# Design review: a minibinder against the Gallibacterium glycosyl transferase

The surface covered by this 70-residue minibinder is a patch of helices and connecting loops on a glycosyl transferase from Gallibacterium, an enzyme of the family that transfers sugars. The patch is mixed: greasy side chains lie beside arginines, lysines and histidines. The sequence used may be one domain of the full protein.

Target sequence: MVSDVARLHAIYYEGGIYLDTDMELIKSLEPLLDYQAFGYIEAKRLLAISLFGAQPLHAWIGKVLSWYKTTPFRDCYGTIANTRIISRMTELHYHLHLAKVAEDGNNILQLNDNMCFLPRDYFWPKRDEQGQYIIGENTISIHHSTGLW

Starting binder: MTEELVEADDDSEGSVSDAARRGLVLVEMRPVRRDGRRYARFIFRDERGDELIVDLDIDTDRVRVVRRRA

A model of the two together, with the target as the first chain:
């Protein structure tokens, strides 16, 4: 199983786009290639790392990787805790508040160093009351929550 | 020298804004455990040696200023 360190290391040094195995693309990612790096906002003042991309050596990827490399394995904080740490680091690094960005919902957040954070509905559309994905005009991928391994 | 500790209580957004206005740059992140609780420590510095240390409580998702050295 590929660890968070391994995925971050590969993107930092080689560049490229990472997707979790339960992410399905339904549109091309080509429009995002104009950014030096991109990711998306999951919810509740949280960024997701299930899909992201960057050119080699992007500073944001470097800081995220630095956190993972300096954390002792016996003190590993788990996925949810690391997501919080990455999200707060991002707010501190870019001097922003993700909760306010999330309230605006439909706006792409463009930052220094040509970093971009996209709204959740681009990559992880919600389900309606019948369990169907709410696919919008901006939706590029679906994050499947199947309960299967 | 004894380090002064200043806790900015629940004004975490003010602390972030203050760091931006002062030109402090995040230079280090590391895990910290204190009283059985987990924190992520963010260390900010500028070229003048000013330092701000901010701890994120992992379980509550709250940030607090732990140390400021001016």
């Amino acid at each position: 199983m590929v660890s968070d360190v391994a995925r971050l290391h590969a993107i930092y040094y080689e560049g490229g786009i990472y997707l979790d195995t339960d992410m399905e693309l339904i549109k091309s990612l080509e429009p995002l290639l104009d950014y030096q790096a991109f990711g998306y906002i999951e919810a509740k003042r949280l960024l997701a790392i299930s899909l992201f991309g960057a050119q080699p050596l992007h500073a944001w990827i470097g800081k995220v990787l630095s956190w993972y490399k300096t954390t002792p394995f016996r003190d590993c904080y788990g996925t949810i805790a690391n997501t919080r740490i990455i999200s707060r680091m991002t707010e501190l690094h870019y001097h922003l508040h993700l909760a306010k960005v999330a309230e605006d919902g439909n706006n792409i957040l463009q930052l220094n160093d040509n970093m971009c954070f996209l709204p959740r509905d681009y990559f992880w559309p919600k389900r309606d009351e019948q369990g169907q994905y709410i696919i919008g005009e901006n939706t590029i991928s679906i994050h499947h929550s199947t309960g299967l391994w | 020298m004894t380090e002064e500790l200043v806790e900015a209580d629940d004004d975490s957004e003010g602390s972030v804004s203050d760091a931006a206005r002062r030109g402090l740059v995040l230079v280090e992140m590391r895990p910290v455990r204190r009283d059985g609780r987990r924190y992520a420590r963010f260390i900010f510095r500028d070229e003048r040696g000013d330092e701000l240390i901010v701890d994120l409580d992992i379980d509550t998702d709250r940030v607090r200023v732990v140390r400021r050295r001016a």

In the starting model, two strands of the binder covered the target's greasy centre. Met29, Pro31, Ala40 and Phe42 lay against a surface that included the target's Trp67, Tyr77, Ile85, Met89 and Leu92. At one edge, the binder's Glu13 paired with the target's Arg45; at another, the binder's Asp61 paired with the target's Arg88. The structures and the effects on binding described here all come from computation, and none has been tested at the bench.

## Methionine at 10 and valine at 58

The first variant put methionine in place of Asp10 and valine in place of Ile58, both in loops. The pair was predicted to be beneficial and became the reference. Residue 10 had no steady target contact before or after. Val58 kept Ile58's packing against the target's Tyr77, Ala81 and Ile85, along with its backbone hydrogen bond to Arg84. Valine is also greasy, which probably explains why the site tolerated it, but the contacts do not show where the gain arose.

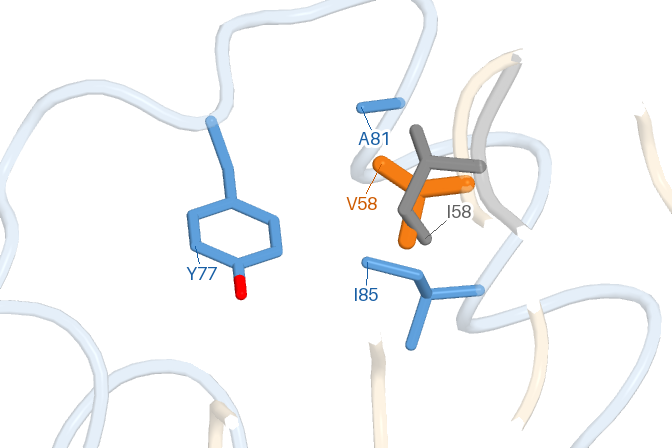
Valine in place of Ile58 in the binder, with the old side chain gray, the new one orange and the target's Tyr77, Ala81 and Ile85 blue. The close-ups each come from a single predicted structure, whose polar contacts are dashed; only those that persist from model to model count as bonds in the text.

## Aspartate at 12 and glutamate at 24

Next came aspartate in place of Ser12 and glutamate in place of Leu24, again in loops. Together they were predicted to strengthen binding by a large margin, and both were carried into the new reference. Yet Ser12 had hydrogen-bonded to the target's Arg45, and Asp12 made no steady contact. Residue 24 touched nothing steadily in either model. Nearby, the binder's Ser17 gained packing on the target's His95 and Leu96. These contacts do not account for so large a gain, and the two mutations were not separated.

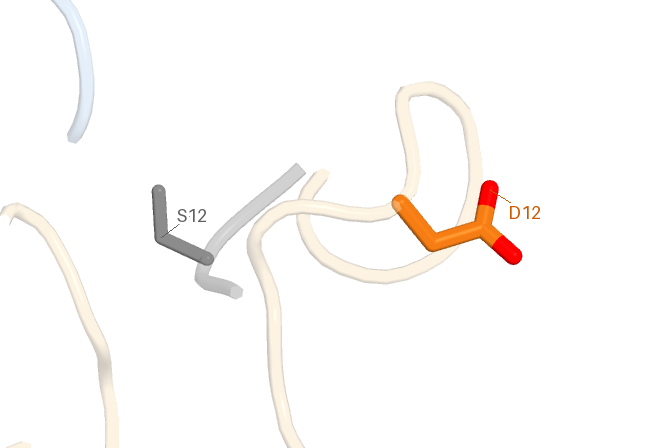
Aspartate in place of Ser12, with the old binder laid onto the new pose and no target residue close enough to be drawn.

## Glutamine at 14 and tryptophan at 61

This variant carried glutamine in place of Gly14, in a loop, and tryptophan in place of Asp61, on the last strand. It was predicted to be strongly deleterious, so the reference stood. Residue 14 stayed only lightly in touch with the target's His97. Asp61 had packed on Arg84 and formed a salt bridge with Arg88; Trp61 packed on Ala81, Arg84 and Ile85 instead. Losing a negative charge beside two arginines is a likely contributor, though glutamine's share is unknown.

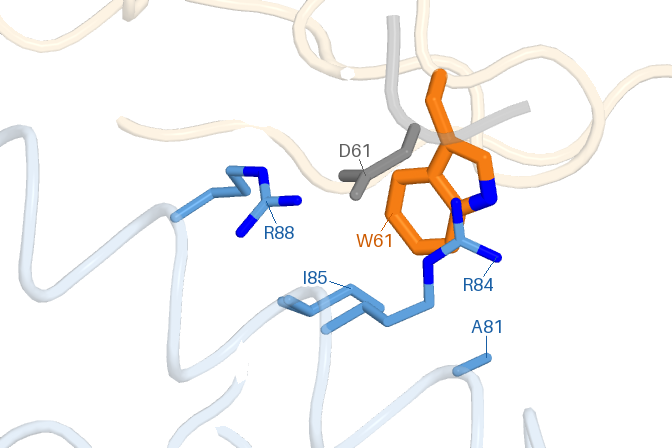
Tryptophan in place of Asp61, near the target's Ala81, Arg84, Ile85 and Arg88.

## Glutamate at 11 and leucine at 31

Here glutamate took the place of Asp11 in a loop, and leucine that of Pro31 on the second strand. The pair was predicted to weaken binding greatly and was not kept. In the reference, Asp11 sat at the fringe of the target's Arg45, while Pro31 packed on Trp67 and Tyr77. The model of the variant gave no dependable placement of the binder, so its new contacts cannot be read, nor the blame assigned.

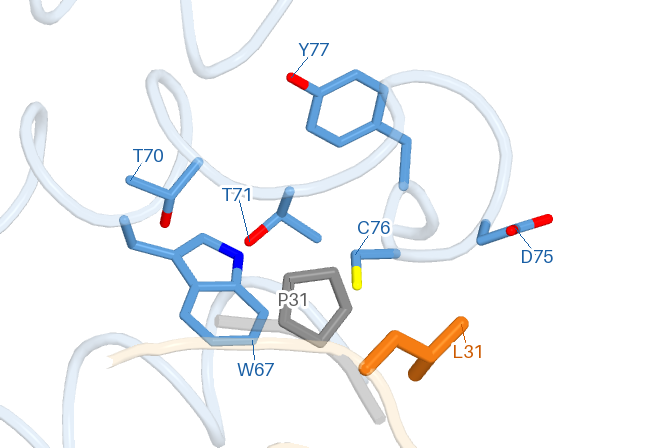
Leucine in place of Pro31, around the target's Trp67, Thr70, Thr71, Asp75, Cys76 and Tyr77.

## Leucine at 38 and tyrosine at 56

The next variant placed leucine at Arg38 and tyrosine at Leu56, on neighbouring stretches of strand. It was predicted to be strongly deleterious, leaving the reference unchanged. Leu38 still packed on the target's Tyr77 but lost the arginine side chain's hydrogen bond to that residue's backbone. Tyr56 kept the packing on Ile85 and Arg88. Elsewhere, Asp59 lost its backbone hydrogen bond to Arg84, and Pro31 moved from Tyr77 to Thr71. The disturbance was spread out, and neither mutation can be singled out.

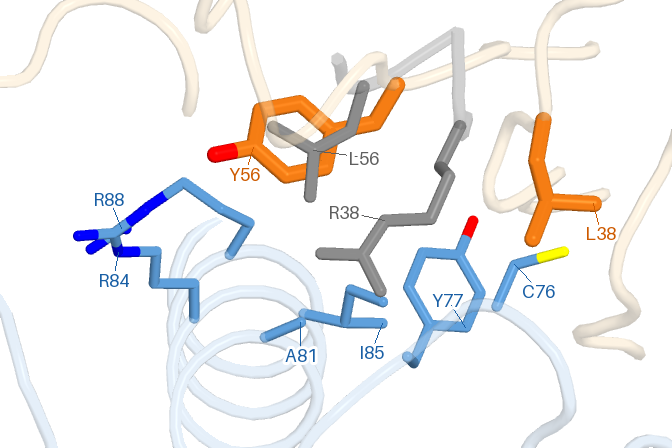
Leucine in place of Arg38 and tyrosine in place of Leu56, with the target's Cys76, Tyr77, Ala81, Arg84, Ile85 and Arg88.

## Alanine at 21 and glutamine at 29

Alanine then replaced Arg21, in a loop, and glutamine replaced Met29, on the second strand. Binding was predicted to weaken by a large margin, and the reference stayed. Residue 21 was only marginally near the target's His95 in both models. Met29, by contrast, had packed on Lys63, Ser66, Trp67 and Met89; Gln29 kept Trp67 and gained a hydrogen bond to Ser66. A polar side chain was probably a poor exchange for a greasy one here, although the alanine was never tested apart from it.

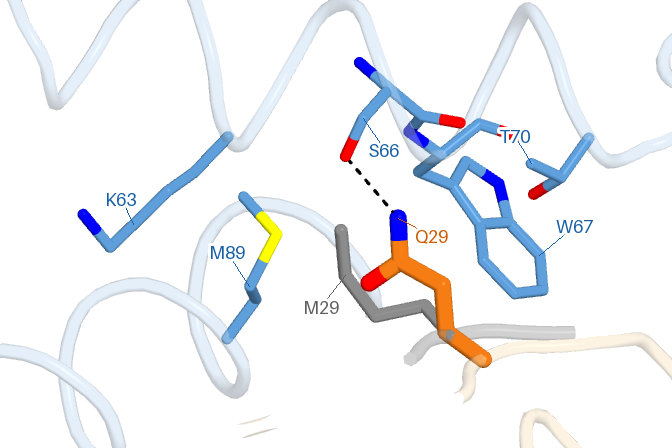
Glutamine in place of Met29, near the target's Lys63, Ser66, Trp67, Thr70 and Met89.

## Proline at 38 and tryptophan at 56

This variant combined proline in place of Arg38 with tryptophan in place of Leu56. It was predicted to be strongly deleterious and was set aside. The reference had Arg38 against the target's Tyr77 and Leu56 against Ile85 and Arg88. No trustworthy arrangement emerged for the variant, so there are no new contacts from which to judge either side chain.

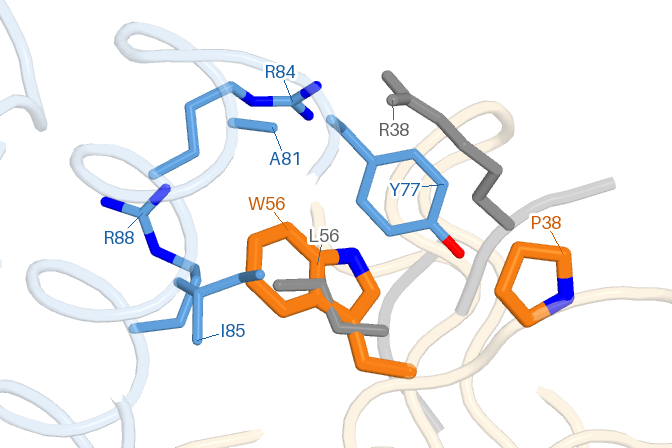
Proline in place of Arg38 and tryptophan in place of Leu56, around the target's Tyr77, Ala81, Arg84, Ile85 and Arg88.

## Histidine at 14 and leucine at 38

Histidine in place of Gly14 was paired with leucine in place of Arg38. The prediction was again strongly deleterious, and the reference held. His14 came lightly near the target's Arg45 and His97. Leu38 packed on Tyr77 without the former hydrogen bond. The binder's Leu26 lost its packing on Met89, while Ser15 and Val16 gained contacts with His97 and Glu91. With so much retained, the contacts do not explain the size of the loss.

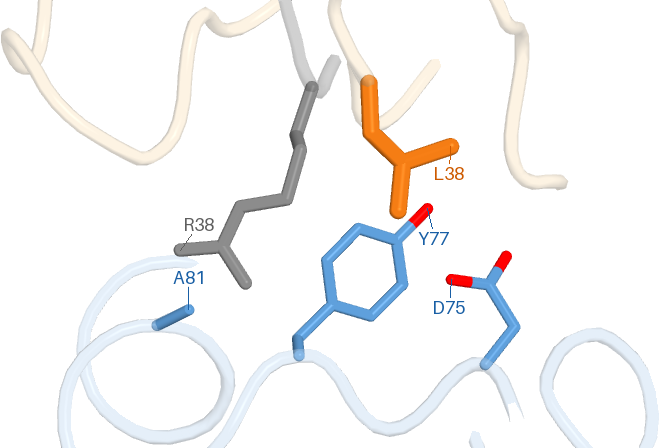
Leucine in place of Arg38, with the target's Asp75, Tyr77 and Ala81.

## Leucine at 44

A single mutation followed: leucine in place of Phe44, on the third strand. It was predicted to be beneficial and became the new reference. Both side chains packed on the target's Leu92, so the greasy contact survived with a smaller, non-aromatic group. The nearby loop rearranged: Gly14 gained a backbone hydrogen bond to Arg45, and Ser15 gained side-chain bonds to Glu91 and the backbone of Leu96. Ser17 lost several contacts in exchange. The smaller side chain may simply have suited this spot better.

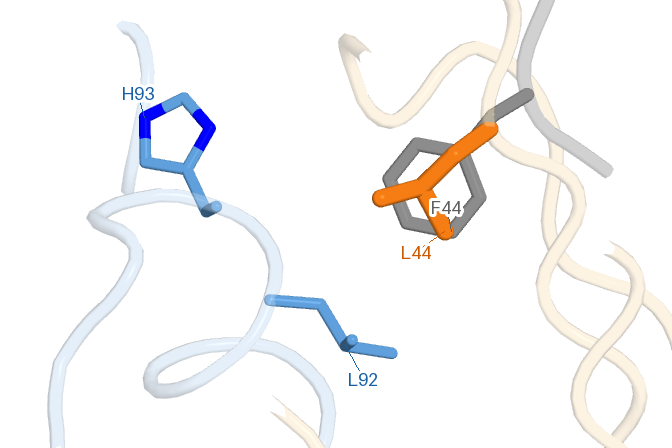
Leucine in place of Phe44, beside the target's Leu92 and His93.

## Phenylalanine at 14 and tryptophan at 42

Phenylalanine in place of Gly14 was joined by tryptophan in place of Phe42, at the centre of the third strand. The pair was predicted to weaken binding greatly, so the reference remained. Phe14 kept the backbone hydrogen bond to the target's Arg45. Trp42 held on to Arg88, Met89 and Leu92 but lost Ile85, and the whole binder shifted. The larger ring system may have fitted poorly, but the two mutations were not separated.

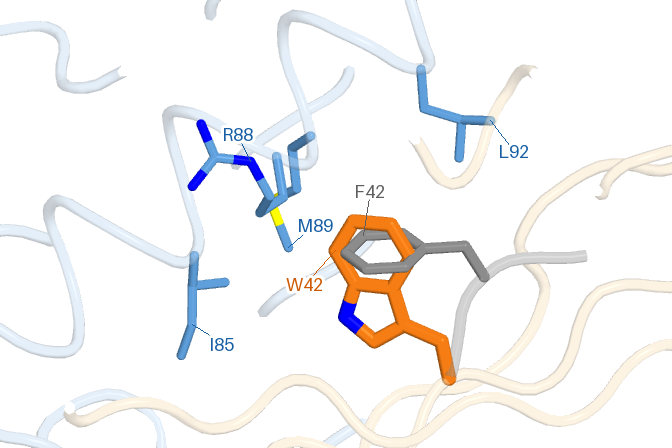
Tryptophan in place of Phe42, near the target's Ile85, Arg88, Met89 and Leu92.

## Leucine at 15 and isoleucine at 39

This variant had leucine in place of Ser15, in the loop, and isoleucine in place of Tyr39, on the third strand. It was predicted to be deleterious, plainly though not drastically, and was not adopted. Leu15 lost Ser15's hydrogen bonds to the target's Glu91 and the backbone of Leu96, and its packing on His97. Ile39 kept the backbone hydrogen bond to Tyr77. Val16 also lost contact with Arg88 and Glu91. Which mutation did the harm remains open.

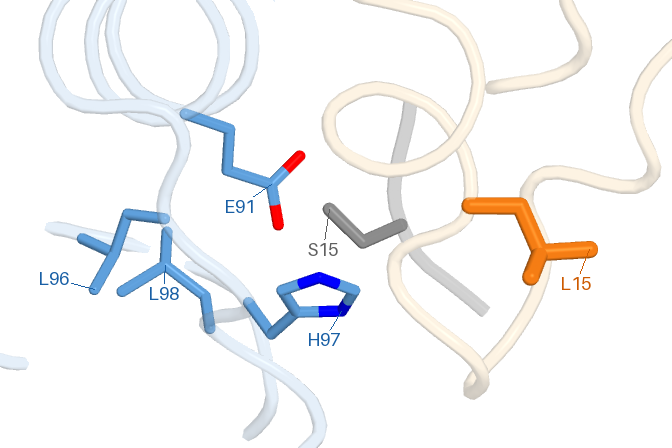
Leucine in place of Ser15, near the target's Glu91, Leu96, His97 and Leu98.

## Threonine at 12 and proline at 14

Threonine in place of Asp12 came with proline in place of Gly14. The combination was predicted to be neutral, and the reference was kept. Thr12 formed hydrogen bonds to the target's Arg45, and Pro14 retained its backbone bond there while packing on His97. Against these gains, Glu13 lost its salt bridge with Lys44, and Ser15 its bond to Glu91. Gains and losses may have offset one another.

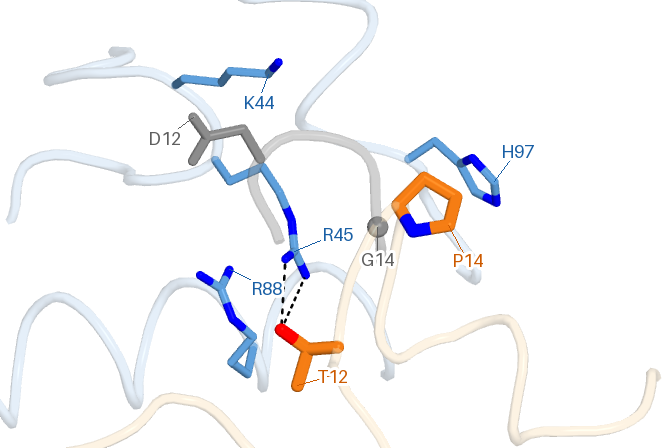
Threonine in place of Asp12 and proline in place of Gly14, with the target's Lys44, Arg45, Arg88 and His97.

## Aspartate at 10 and leucine at 12

Here aspartate replaced Met10 and leucine replaced Asp12. Little predicted change followed, and the reference stood. Met10 had packed on the target's Arg45, which Asp10 only grazed; Leu12 lay near Ala99 alone. Glu13's salt bridge with Lys44 and Leu26's backbone hydrogen bond to Lys63 both disappeared. The loop seemingly absorbed these changes, though opposing effects could be hidden in the pair.

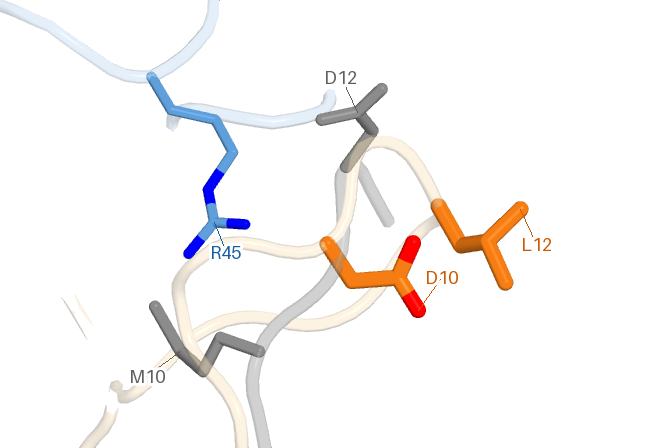
Aspartate in place of Met10 and leucine in place of Asp12, with the old binder laid onto the new pose beside the target's Arg45.

## Valine at 29 and arginine at 40

Valine in place of Met29 and arginine in place of Ala40 fell on adjacent strands. They were predicted to be strongly deleterious together, and the reference was unchanged. Met29 had packed on the target's Lys63 and Met89, and Ala40 on Trp67 and Ile85. The variant had no reliable modelled position. A large charged group in place of small Ala40 is a plausible cause, but valine's part cannot be excluded.

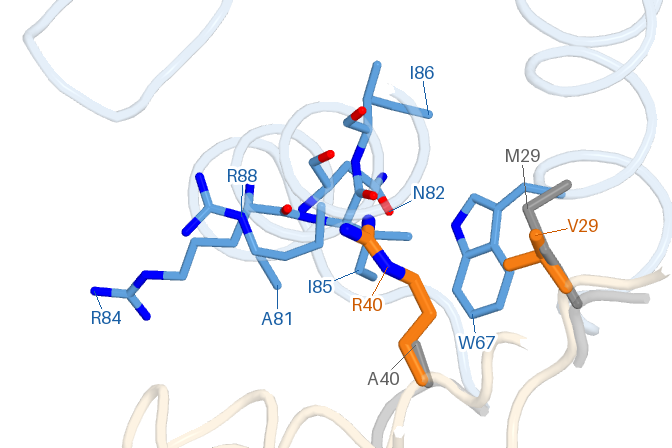
Valine in place of Met29 and arginine in place of Ala40, with the variant laid onto the reference's pose near the target's Trp67, Ala81, Asn82, Arg84, Ile85, Ile86 and Arg88.

## Alanine at 15

Alanine alone replaced Ser15. It was predicted to be neutral and was not carried forward. The hydrogen bonds to the target's Glu91 and Leu96 backbone vanished, as did the packing on His97, while the binder's Val16 and Ala20 gained contact with His95. Losing the serine's contacts therefore seems affordable, and is unlikely by itself to explain the result of the earlier pair containing Leu15.

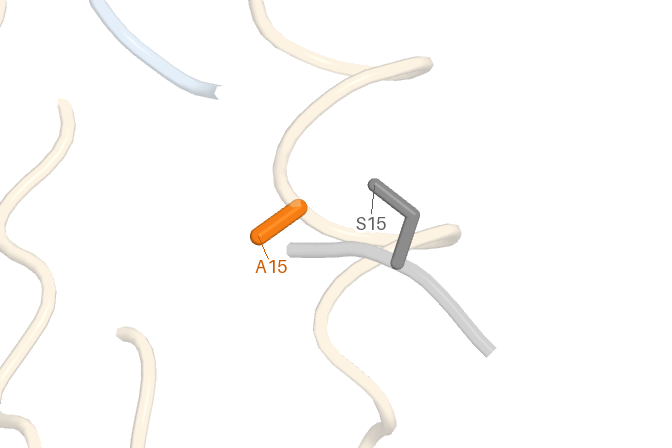
Alanine in place of Ser15, with the old binder laid onto the new pose and no target residue close enough to be drawn.

## Glutamine at 30

Glutamine in place of Arg30, on the second strand, was also predicted to be neutral, and the reference stayed. Arg30 had only skirted the target's Trp67 and Thr70; Gln30 stayed marginally near Trp67. The binder's Glu13 came close to the target's Glu103, an unfavorable meeting of like charges, without a clear predicted cost. Residue 30 probably contributes little.

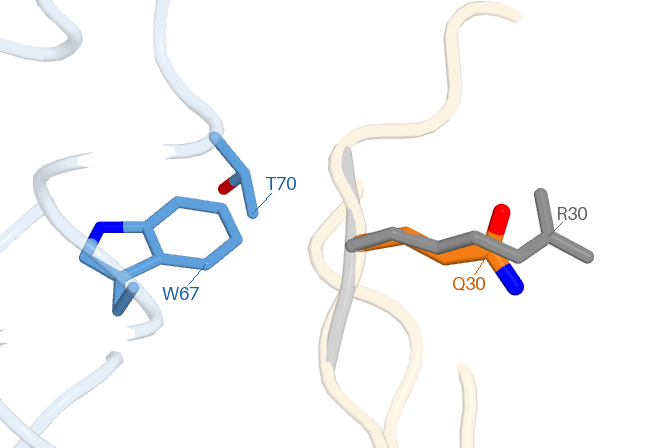
Glutamine in place of Arg30, near the target's Trp67 and Thr70.

## Glycine at 12 and valine at 14

Glycine in place of Asp12 and valine in place of Gly14 left predicted binding essentially level, and neither was adopted. Gly12 hovered near the target's Arg45 and Ala99. Val14 lost the backbone hydrogen bond to Arg45, and the salt bridge from Glu13 to Lys44 went too. This edge again appeared forgiving.

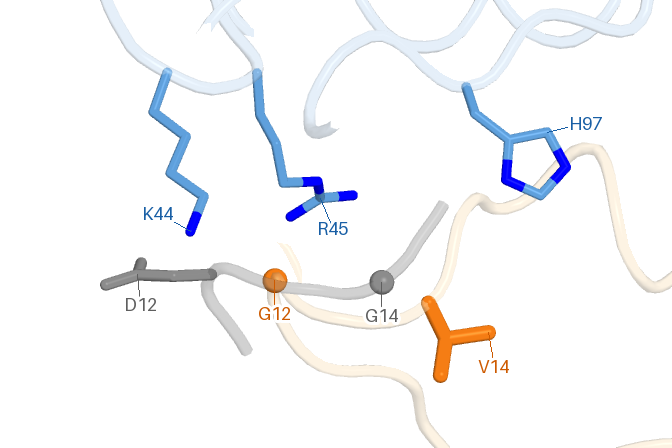
Glycine in place of Asp12 and valine in place of Gly14, with the target's Lys44, Arg45 and His97.

## Threonine at 12

Threonine in place of Asp12, now alone, was predicted to be neutral, and the reference did not change. It lay lightly against the target's Arg45 and Ala99, without the hydrogen bonds seen when Pro14 accompanied it. A negative charge at 12 therefore seems dispensable in this reference.

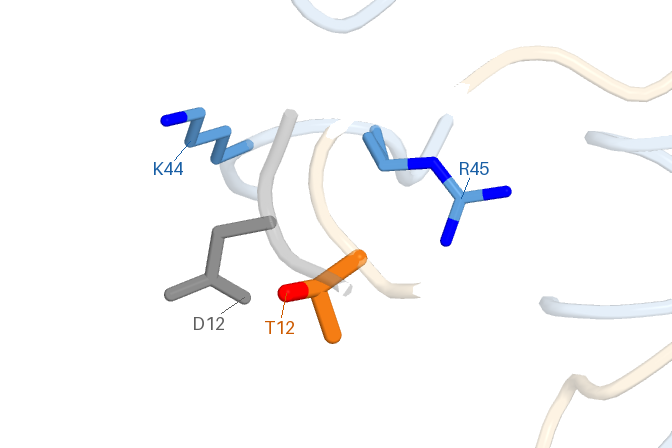
Threonine in place of Asp12, near the target's Lys44 and Arg45.

## Lysine at 38

Finally, lysine replaced Arg38. The change was predicted to be neutral, and arginine was retained. Both side chains packed on the target's Tyr77, and Lys38 added a hydrogen bond to the backbone of Cys76. The two share a positive charge and a long, flexible chain, which probably explains the even result.

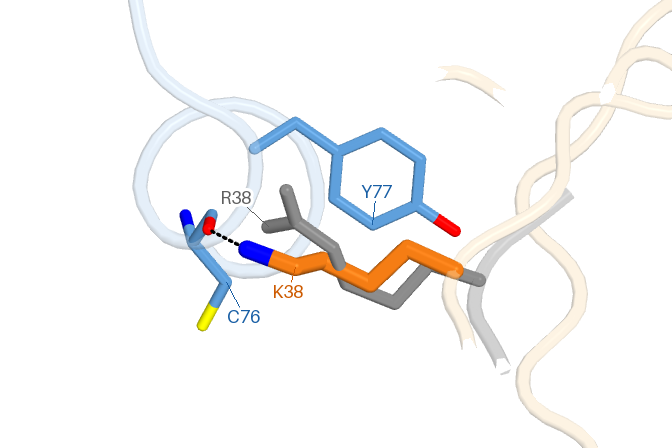
Lysine in place of Arg38, beside the target's Cys76 and Tyr77.

## The best design

The best design overall was the variant with leucine at 44, which also carried Met10, Asp12, Glu24 and Val58. It was predicted to bind far better than the starting design.

Final binder: MTEELVEADMDDEGSVSDAARRGEVLVEMRPVRRDGRRYARFILRDERGDELIVDLDVDTDRVRVVRRRA

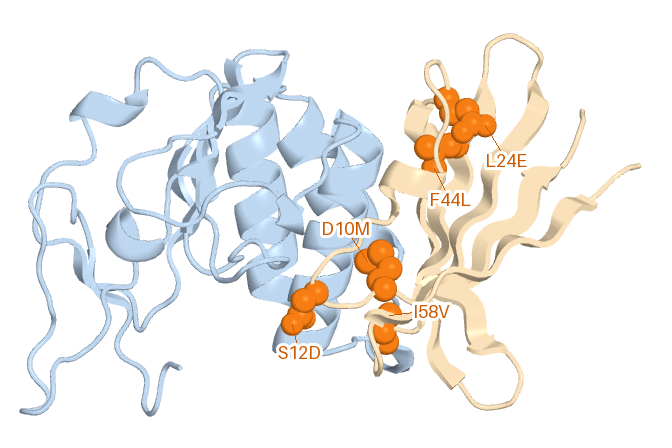
The whole final complex, with the target pale blue, the binder pale orange and the side chains that differ from the start shown as orange spheres.

## What this target wants from a binder

The predictions favored a greasy centre with charged edges. Met29, Pro31, Ala40 and Phe42 carried the middle, facing the target's Trp67, Ile85, Met89 and Leu92. Every replacement tried at these four positions belonged to a strongly deleterious pair, so keeping them is the safer choice, though none was tested alone. Leu56 earned the same caution against tyrosine and tryptophan. Leucine was favored at 44, the one gain isolated to a single mutation, and valine was accepted at 58.

At the edges, Asp61 suited the target's arginines, and its replacement by tryptophan is best avoided. Position 38 accepted arginine or lysine; leucine and proline appeared only in poorly predicted pairs. Glu24 arrived with Asp12 in the largest gain. Later changes at 12 were neutral, which hints that Glu24 mattered more, but does not prove it.

The loop from 10 to 15 was more tolerant. Position 12 accepted several side chains, and alanine was acceptable at 15, where leucine is doubtful. At 14, proline and valine came in neutral pairs, whereas glutamine, histidine and phenylalanine came in strongly deleterious ones whose partners may have been responsible. The predictions favor leaving the central packing intact and exploring this loop one mutation at a time.